The nanobody covered a patch of helices and a short connecting loop on its target, a 4'-phosphopantetheinyl transferase superfamily protein from Bacteroidota. Exposed hydrophobic side chains lay there alongside charged ones.

Target sequence: MIVGVGTDIESISRFRKLWISKPSILSKLFYKSEVDYAINKEKPWETLAGIWCAKESVVKSLSSVHSLNVKEVEIGKPSPEKYQVNLSISELEEKEFLFWISISHSREYATAFCVAEVLMKCP

Starting nanobody: QVQLQESGGGLVQSGGSLRLSCAASRNLSIGGRMGWYRQAPGNQRELVASIYNLGWIRYVDSVKGRFTISRDIAENTVYLQMNSLNPEDTAVYYCKGTEYTLTEDYDYWGKGTQVTVSS

Structure prediction before any mutation:
Amino acid sequence: MIVGVGTDIESISRFRKLWISKPSILSKLFYKSEVDYAINKEKPWETLAGIWCAKESVVKSLSSVHSLNVKEVEIGKPSPEKYQVNLSISELEEKEFLFWISISHSREYATAFCVAEVLMKCP
Amino acid sequence: QVQLQESGGGLVQSGGSLRLSCAASRNLSIGGRMGWYRQAPGNQRELVASIYNLGWIRYVDSVKGRFTISRDIAENTVYLQMNSLNPEDTAVYYCKGTEYTLTEDYDYWGKGTQVTVSS
């Protein structure tokens, strides 16, 4: 059952500015795995902008059912076709979330879209 | 303008070790990186390892576990410790520095140092 959708858009130049002037802030905003993924790309700040949009989109997609901090969302890419979302929450309820994520960028902007589903364990 | 000076190349037997050094004439910007590329005859220049000023490190898969990149910030020097060398590591090794402004990327290259691994 779809419980929400979320989207976000972000200026790539804002992340470039952070990269060249205050890159240590980026290590506080992202998981090590996310930074490691981004530094494998030619322009890491573009990739980080996309990941940020994905994290924000996940938060927005769950806003009606669960309050999340962006720092509780880790974005991975285990295969070329799929993003993975890991949530660092201690919810004891047997809720399983499935996320569908798309990330895109132009020269100037990154954007992401997220569809959140809850998987019913047993009625 | 940044001048990069490599040293530490040479001839070594298979299984041996070498340590490369790259001294920069000045600090790169805080968002910049330094690294090592290599080029064997007839091949394209390929990344080996890079290190950002804040210590983020990348290795190409073929050298993981064998090579270690490190940095002496005070001396503006980057090192590549190469262990368990094999003949496929034979190449000219180049130091590269990259720094960024809001609008432009600047690349700096050293002259290269030869590494030869005999079987």
């Amino acid at each position: 059952m779809i419980v929400g959708v979320g989207t976000d858009i972000e200026s790539i130049s804002r992340f470039r500015k952070l990269w060249i002037s205050k890159p240590s802030i980026l290590s506080k905003l992202f998981y090590k795995s996310e930074v490691d993924y981004a530094i494998n790309k030619e322009k890491p700040w573009e990739t980080l902008a996309g990941i940020w949009c994905a994290k924000e989109s996940v938060v927005k997609s769950l806003s009606s059912v669960h309050s999340l901090n962006v720092k509780e969302v880790e974005i991975g890419k285990p295969s070329p076709e799929k993003y993975q979302v890991n949530l660092s929450i201690s919810e004891l309820e047997e809720k399983e979330f499935l996320f569908w994520i798309s990330i895109s960028h132009s020269r100037e902007y990154a954007t992401a879209f997220c569809v959140a589903e809850v998987l019913m364990k047993c009625p | 303008q940044v001048q990069l000076q490599e040293s530490g190349g040479g001839l070594v037997q298979s299984g041996g070790s070498l340590r490369l050094s790259c001294a920069a004439s000045r600090n790169l910007s805080i968002g910049g990186r330094m690294g090592w590329y290599r080029q064997a005859p007839g091949n394209q220049r390929e990344l080996v390892a890079s290190i950002y000023n804040l210590g983020w490190i990348r290795y190409v898969d073929s050298v993981k576990g064998r090579f270690t990149i490190s940095r002496d910030i005070a001396e503006n020097t980057v090192y590549l410790q190469m262990n368990s060398l094999n003949p496929e590591d034979t190449a000219v090794y180049y130091c590269k520095g990259t720094e960024y402004t809001l609008t432009e990327d600047y690349d700096y290259w050293g002259k290269g140092t030869q590494v030869t691994v005999s079987s």

With each chain numbered sequentially, not by an antibody scheme, CDR1 and CDR2 sat around target Trp19, Pro23 and Ile39, while CDR3 reached target Arg16, Ile20 and Trp45. All structures and binding outcomes here came from computation, and none was measured. Each design was built on the best one so far, called the parent sequence.

## Design 1: position 54

The mutation p.Leu54Gly removed a CDR2 side chain that rested against target Pro23 and Ser24. Predicted affinity decreased, so leucine stayed. The complex could not be modelled reliably, but glycine probably gave up useful packing and loosened the loop.

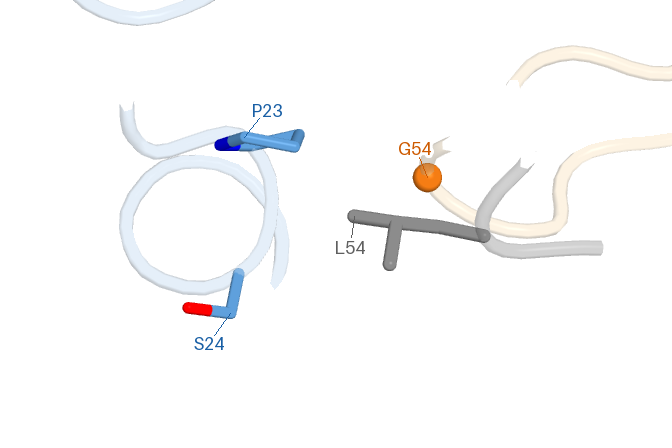
The p.Leu54Gly site, with the old side chain in gray, the new residue in orange, and target Pro23 and Ser24 in blue. These views use one predicted model apiece and draw its polar contacts as dashes; the description keeps to bonds found in a majority of the models.

## Design 2: positions 31 and 102

In p.Gly31His/p.Leu102Phe, two interface residues grew. Gly31 had made a backbone hydrogen bond to target Trp19, while Leu102 had made one to target Arg16 and contacted Lys17 and Ile20. The design scored far below the parent sequence and was dropped. No dependable pose emerged, and either ring might have crowded the interface.

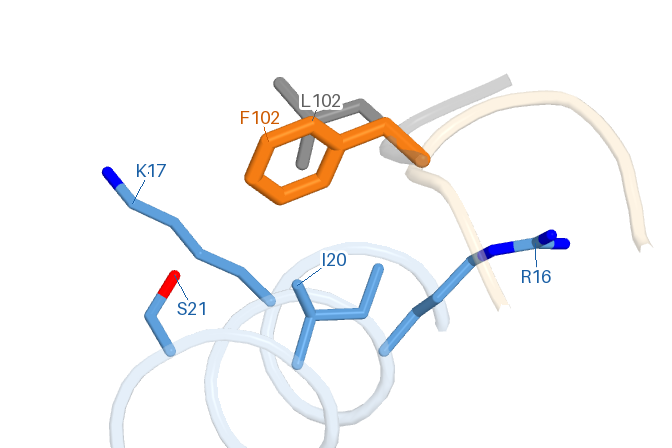
The p.Leu102Phe mutation beside target Arg16, Lys17, Ile20 and Ser21.

## Design 3: position 31

On its own, p.Gly31Arg placed a long cationic side chain where the CDR1 backbone bonded to target Trp19. The nanobody was predicted to bind much more weakly, and glycine was retained. Its placement was uncertain, but such a close backbone approach may leave no room for a side chain.

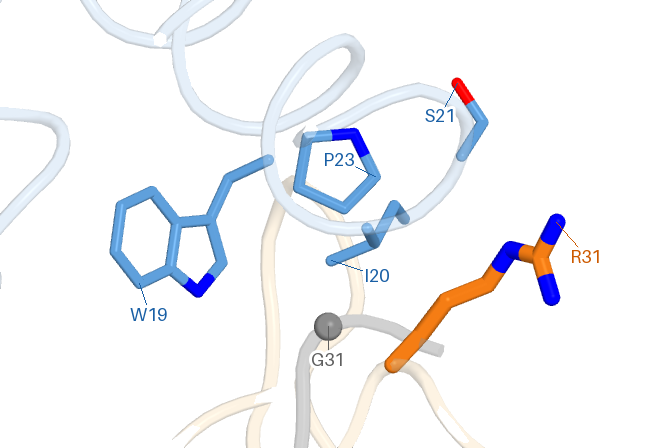
The p.Gly31Arg variant laid onto the parent sequence's pose, with target Trp19, Ile20, Ser21 and Pro23.

## Design 4: positions 52 and 58

Before p.Tyr52Trp/p.Arg58Ala, Tyr52 in CDR2 lay against target Trp19 and Ile39, and Arg58 touched and hydrogen-bonded to target Asn40. The pair ranked higher and became the parent sequence. Trp52 kept the tyrosine's contacts and reached target Pro44, whereas Ala58 only grazed Ile39 and Asn40. Elsewhere, binder Asp105 gained a salt bridge to target Lys43, and binder Tyr100 left target Trp19. The larger indole plausibly covered the hydrophobic patch better, though neither mutation was tested alone.

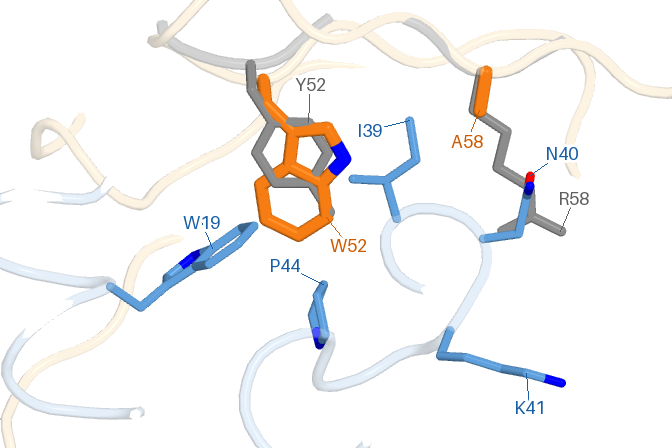
The p.Tyr52Trp/p.Arg58Ala pair with target Trp19, Ile39, Asn40, Lys41 and Pro44.

## Design 5: positions 31 and 57

Next, p.Gly31Asp/p.Ile57Leu replaced the glycine bonded to target Trp19 and a CDR2 isoleucine that brushed target Ile39. Predicted affinity decreased sharply, and neither change was kept. There was no trustworthy pose to inspect. Since arginine had also fared badly at 31, size seemed a likelier problem than charge, although Leu57 may have contributed.

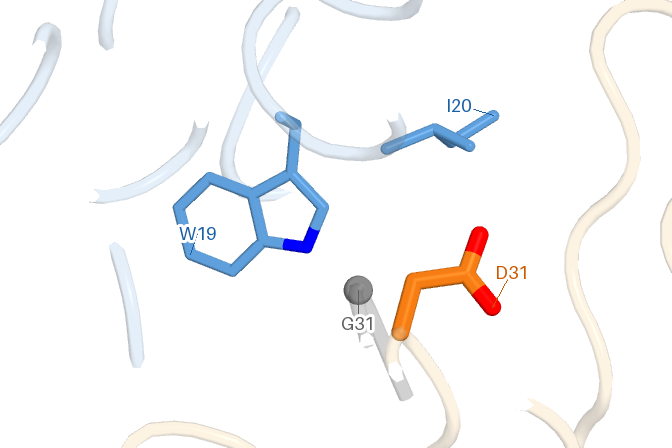
The p.Gly31Asp mutation near target Trp19 and Ile20.

## Design 6: position 101

With p.Thr101Tyr, an aromatic ring replaced a small polar CDR3 residue that made a backbone hydrogen bond to target Arg16. This design ranked far lower and was discarded. Its binding geometry was unresolved, but the ring may have disturbed the loop's fit around that arginine.

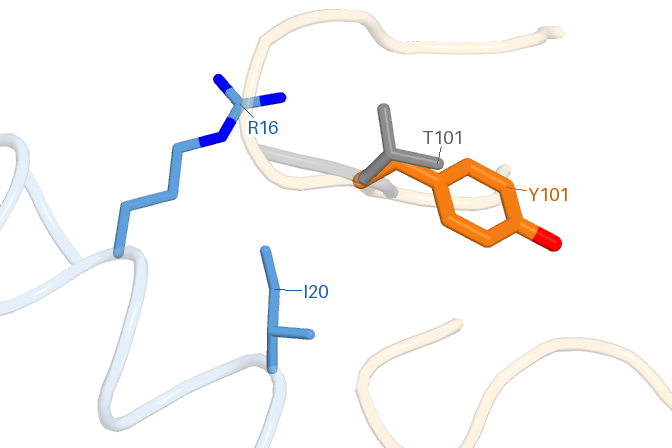
The p.Thr101Tyr mutation with target Arg16 and Ile20.

## Design 7: positions 28 and 54

Two leucines became their beta-branched isomer in p.Leu28Ile/p.Leu54Ile. Leu28 in CDR1 had no consistent target partner, while Leu54 lay on target Pro23 and Ser24. The design scored above the parent sequence, and both mutations were carried forward. Ile54 kept the same partners and Ile28 still had none. Binder Ala58 settled against target Ile39, while binder Ile30 lost target Ser21. These contacts did not clearly explain the gain.

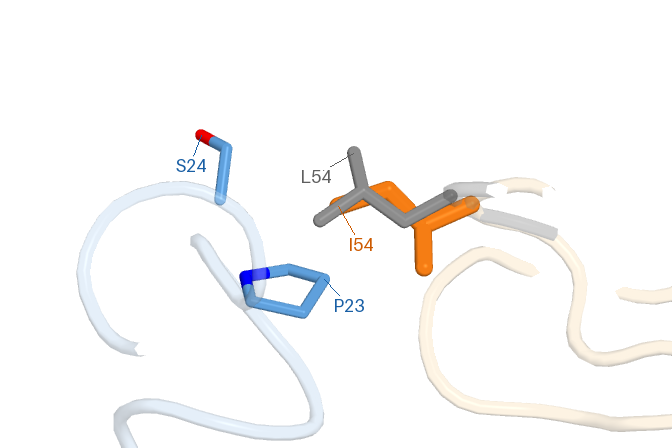
The p.Leu54Ile mutation against target Pro23 and Ser24.

## Design 8: positions 31 and 33

The CDR1 pair p.Gly31Leu/p.Arg33Lys altered the glycine at target Trp19 and an arginine lightly touching target Ile39, Lys41 and Glu42. Binding was predicted to be far weaker, so the parent sequence stood. The nanobody could not be placed with confidence. Crowding at 31 again fitted the result, but the lysine's share could not be separated.

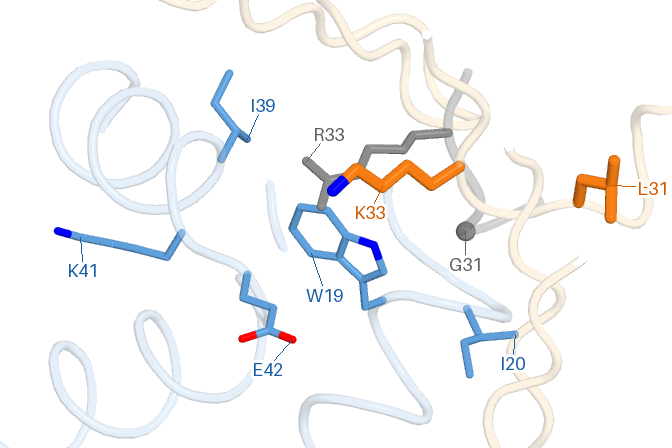
The p.Gly31Leu/p.Arg33Lys pair with target Trp19, Ile20, Ile39, Lys41 and Glu42.

## Design 9: position 33

The single mutation p.Arg33Leu removed the charge from the residue skimming target Ile39, Lys41 and Glu42. It scored far below the parent sequence and was set aside. Leu33 made no lasting target contact, and binder Asp105 lost its salt bridge to target Lys43. Arginine's reach and charge apparently mattered more than its light contacts suggested.

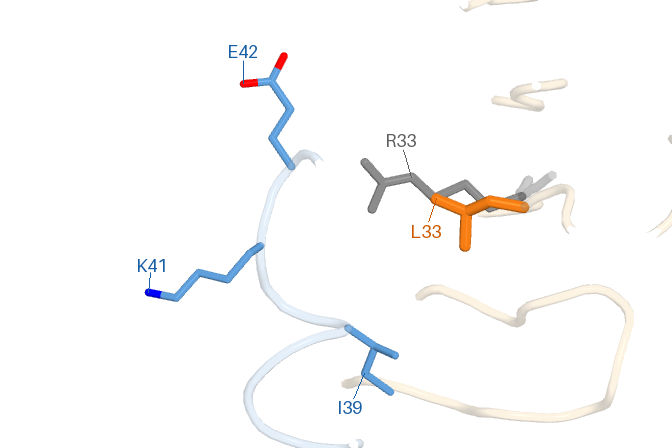
The p.Arg33Leu mutation near target Ile39, Lys41 and Glu42.

## Design 10: positions 30 and 100

In p.Ile30Thr/p.Tyr100Leu, smaller residues replaced Ile30, which leaned on target Pro23, and Tyr100, which met target Trp45. Predicted affinity decreased, and both originals stayed. Thr30 merely brushed target Ile20, while Leu100 contacted Ile20 and Trp45. Binder Trp52 gained target Trp45, binder Ile54 traded target Ser24 for Trp19, and the salt bridge to target Lys43 disappeared. The new packing presumably did not make up for the losses.

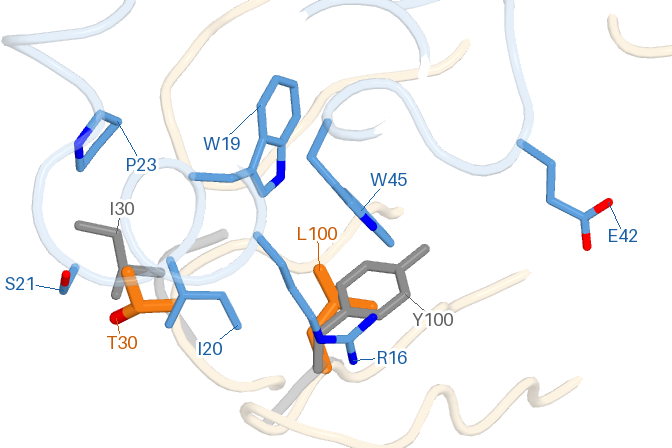
The p.Ile30Thr/p.Tyr100Leu pair among target residues including Trp19, Ile20, Pro23 and Trp45.

## Design 11: positions 52 and 54

The pair p.Trp52Tyr/p.Ile54Leu restored two starting residues. Trp52 had covered target Trp19, Ile39 and Pro44 and hydrogen-bonded to the Ile39 backbone, while Ile54 touched target Pro23 and Ser24. The reversion ranked lower and was not adopted. Leu54 kept those partners, but Tyr52 lost Pro44 and the hydrogen bond. Binder Trp56 and Tyr100 picked up target Pro23 and Ile20, respectively. The losses pointed to the indole's breadth and NH donor, without isolating their effect.

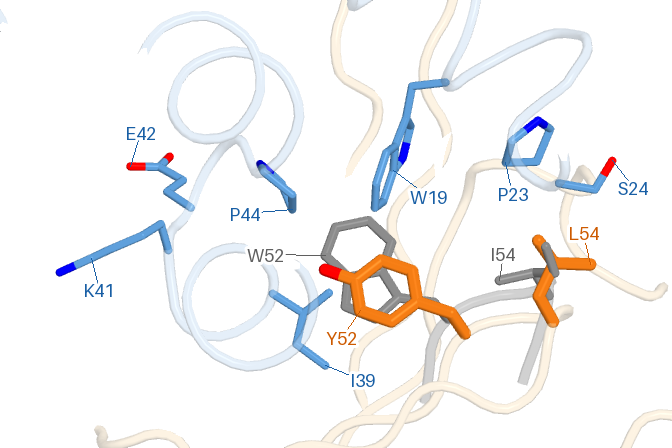
The p.Trp52Tyr/p.Ile54Leu pair with target residues including Trp19, Pro23, Ser24, Ile39 and Pro44.

## Design 12: position 34

The mutation p.Met34Ile changed a CDR1 residue with no persistent target contact. The design was predicted to bind more tightly and became the parent sequence. Ile34 also stayed off the target, but binder Ile30 gained packing against target Ile20 and Ser21. This position usually faces the nanobody core, so isoleucine may have adjusted CDR1 from beneath.

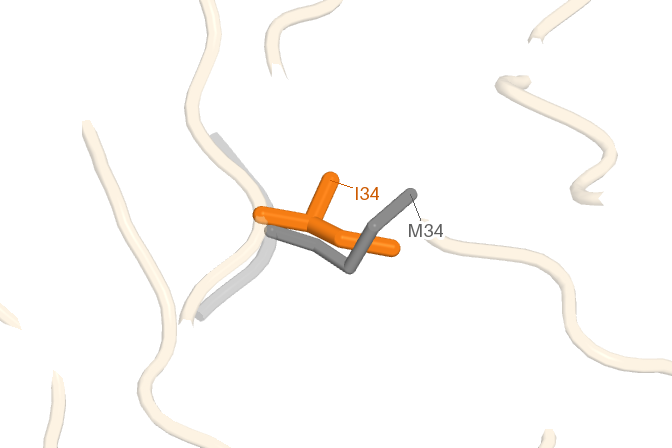
The p.Met34Ile mutation, with no target residue close enough to draw.

## Design 13: position 101

With p.Thr101Ile, the residue making a backbone hydrogen bond to target Arg16 kept its branching but lost its hydroxyl. Predicted affinity decreased steeply, and threonine remained. Ile101 scarcely reached Arg16, and binder Ile30, Ala58 and Leu102 lost packing against target Ser21, Asn40 and Lys17, respectively. Together with the tyrosine result, this suggested that the loop needed a small polar residue here.

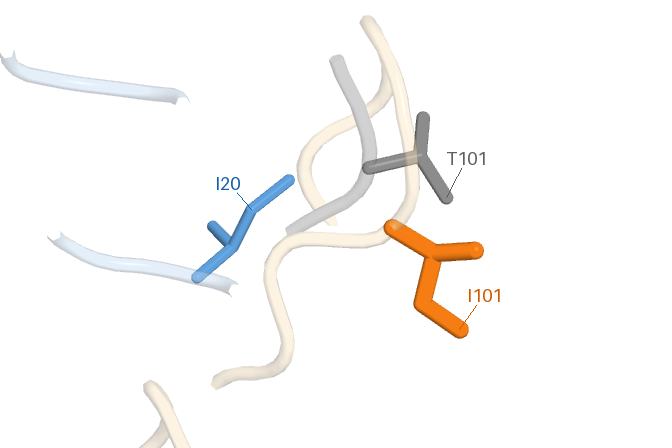
The p.Thr101Ile mutation beside target Ile20.

## Design 14: position 96

At the base of CDR3, p.Lys96Arg replaced a lysine in marginal contact with target Glu42. Predicted affinity increased, and the mutation was kept. Arg96 formed a salt bridge with Glu42, and binder Arg33 gained hydrogen bonds to the target backbone at Lys41 and Glu42. The farther-reaching, planar guanidinium probably paired better with the carboxylate and helped seat this target loop.

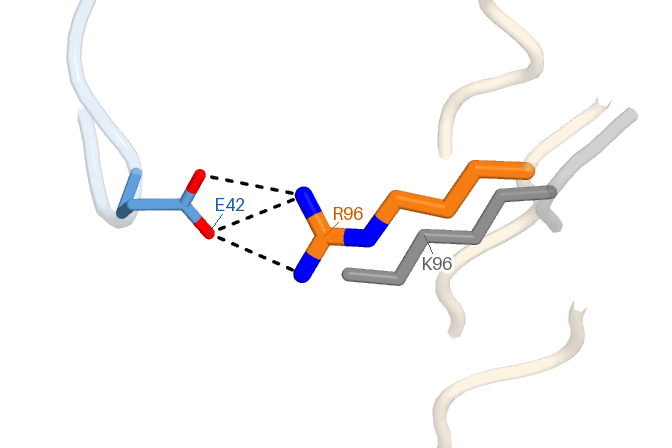
The p.Lys96Arg mutation with target Glu42.

## Design 15: histidine at 33

The mutation p.Arg33His replaced an arginine that now bonded to the backbone of target Lys41 and Glu42 and formed a salt bridge with Glu42. The design ranked far below the parent sequence and was dropped. His33 found no stable partner on the target, likely because it was shorter and mostly neutral. Binder Ile30 and Leu102 both lost target Ile20, and Ile30 also lost target Ser21.

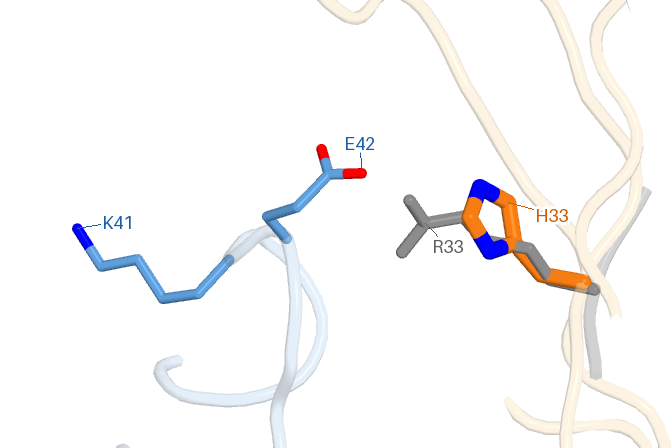
The p.Arg33His mutation near target Lys41 and Glu42.

## Design 16: asparagine at 33

In p.Arg33Asn, a neutral amide took the place of the same arginine at target Lys41 and Glu42. It scored below the parent sequence, so arginine stayed. Asn33 did not engage the target consistently, and binder Ile30 again lost target Ile20 and Ser21. Missing length and charge probably mattered here too, though the contacts did not settle why asparagine cost less than histidine or leucine.

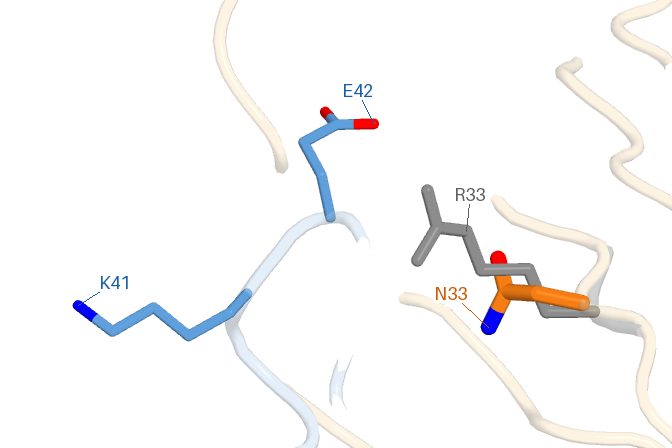
The p.Arg33Asn mutation beside target Lys41 and Glu42.

## The resulting nanobody

Design 14 was the best overall and ranked far higher than the start, with a confidently modelled interface. It carried p.Leu28Ile/p.Met34Ile/p.Tyr52Trp/p.Leu54Ile/p.Arg58Ala/p.Lys96Arg.

Final sequence: QVQLQESGGGLVQSGGSLRLSCAASRNISIGGRIGWYRQAPGNQRELVASIWNIGWIAYVDSVKGRFTISRDIAENTVYLQMNSLNPEDTAVYYCRGTEYTLTEDYDYWGKGTQVTVSS

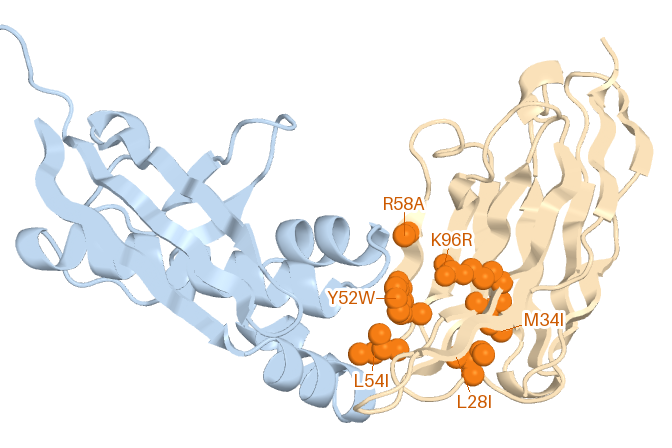
The whole final complex, with the target pale blue, the binder pale orange, and side chains that differ from the start as orange spheres.

## What the predictions favored

The predictions favored a hydrophobic center. Binder Trp52 and Trp56 covered target Trp19 and Ile39, aliphatic Ile30 and Ile54 met target Pro23, and Tyr100 and Leu102 lay on target Trp45 and Ile20, respectively. Behind the interface, isoleucine was preferred to methionine at binder position 34.

Around that center, they favored complementary charges with enough reach: binder Arg33 and Arg96 for target Glu42, which framework Tyr37 also hydrogen-bonded, and binder Asp105 for target Arg16 and Lys43. Backbone hydrogen bonds to target Trp19 and Arg16 appeared to depend on small residues, binder Gly31 and Thr101. The changes to avoid in the binder were adding a side chain at 31, removing the one at 54, placing a larger hydrophobic residue at 101, and giving up arginine at 33.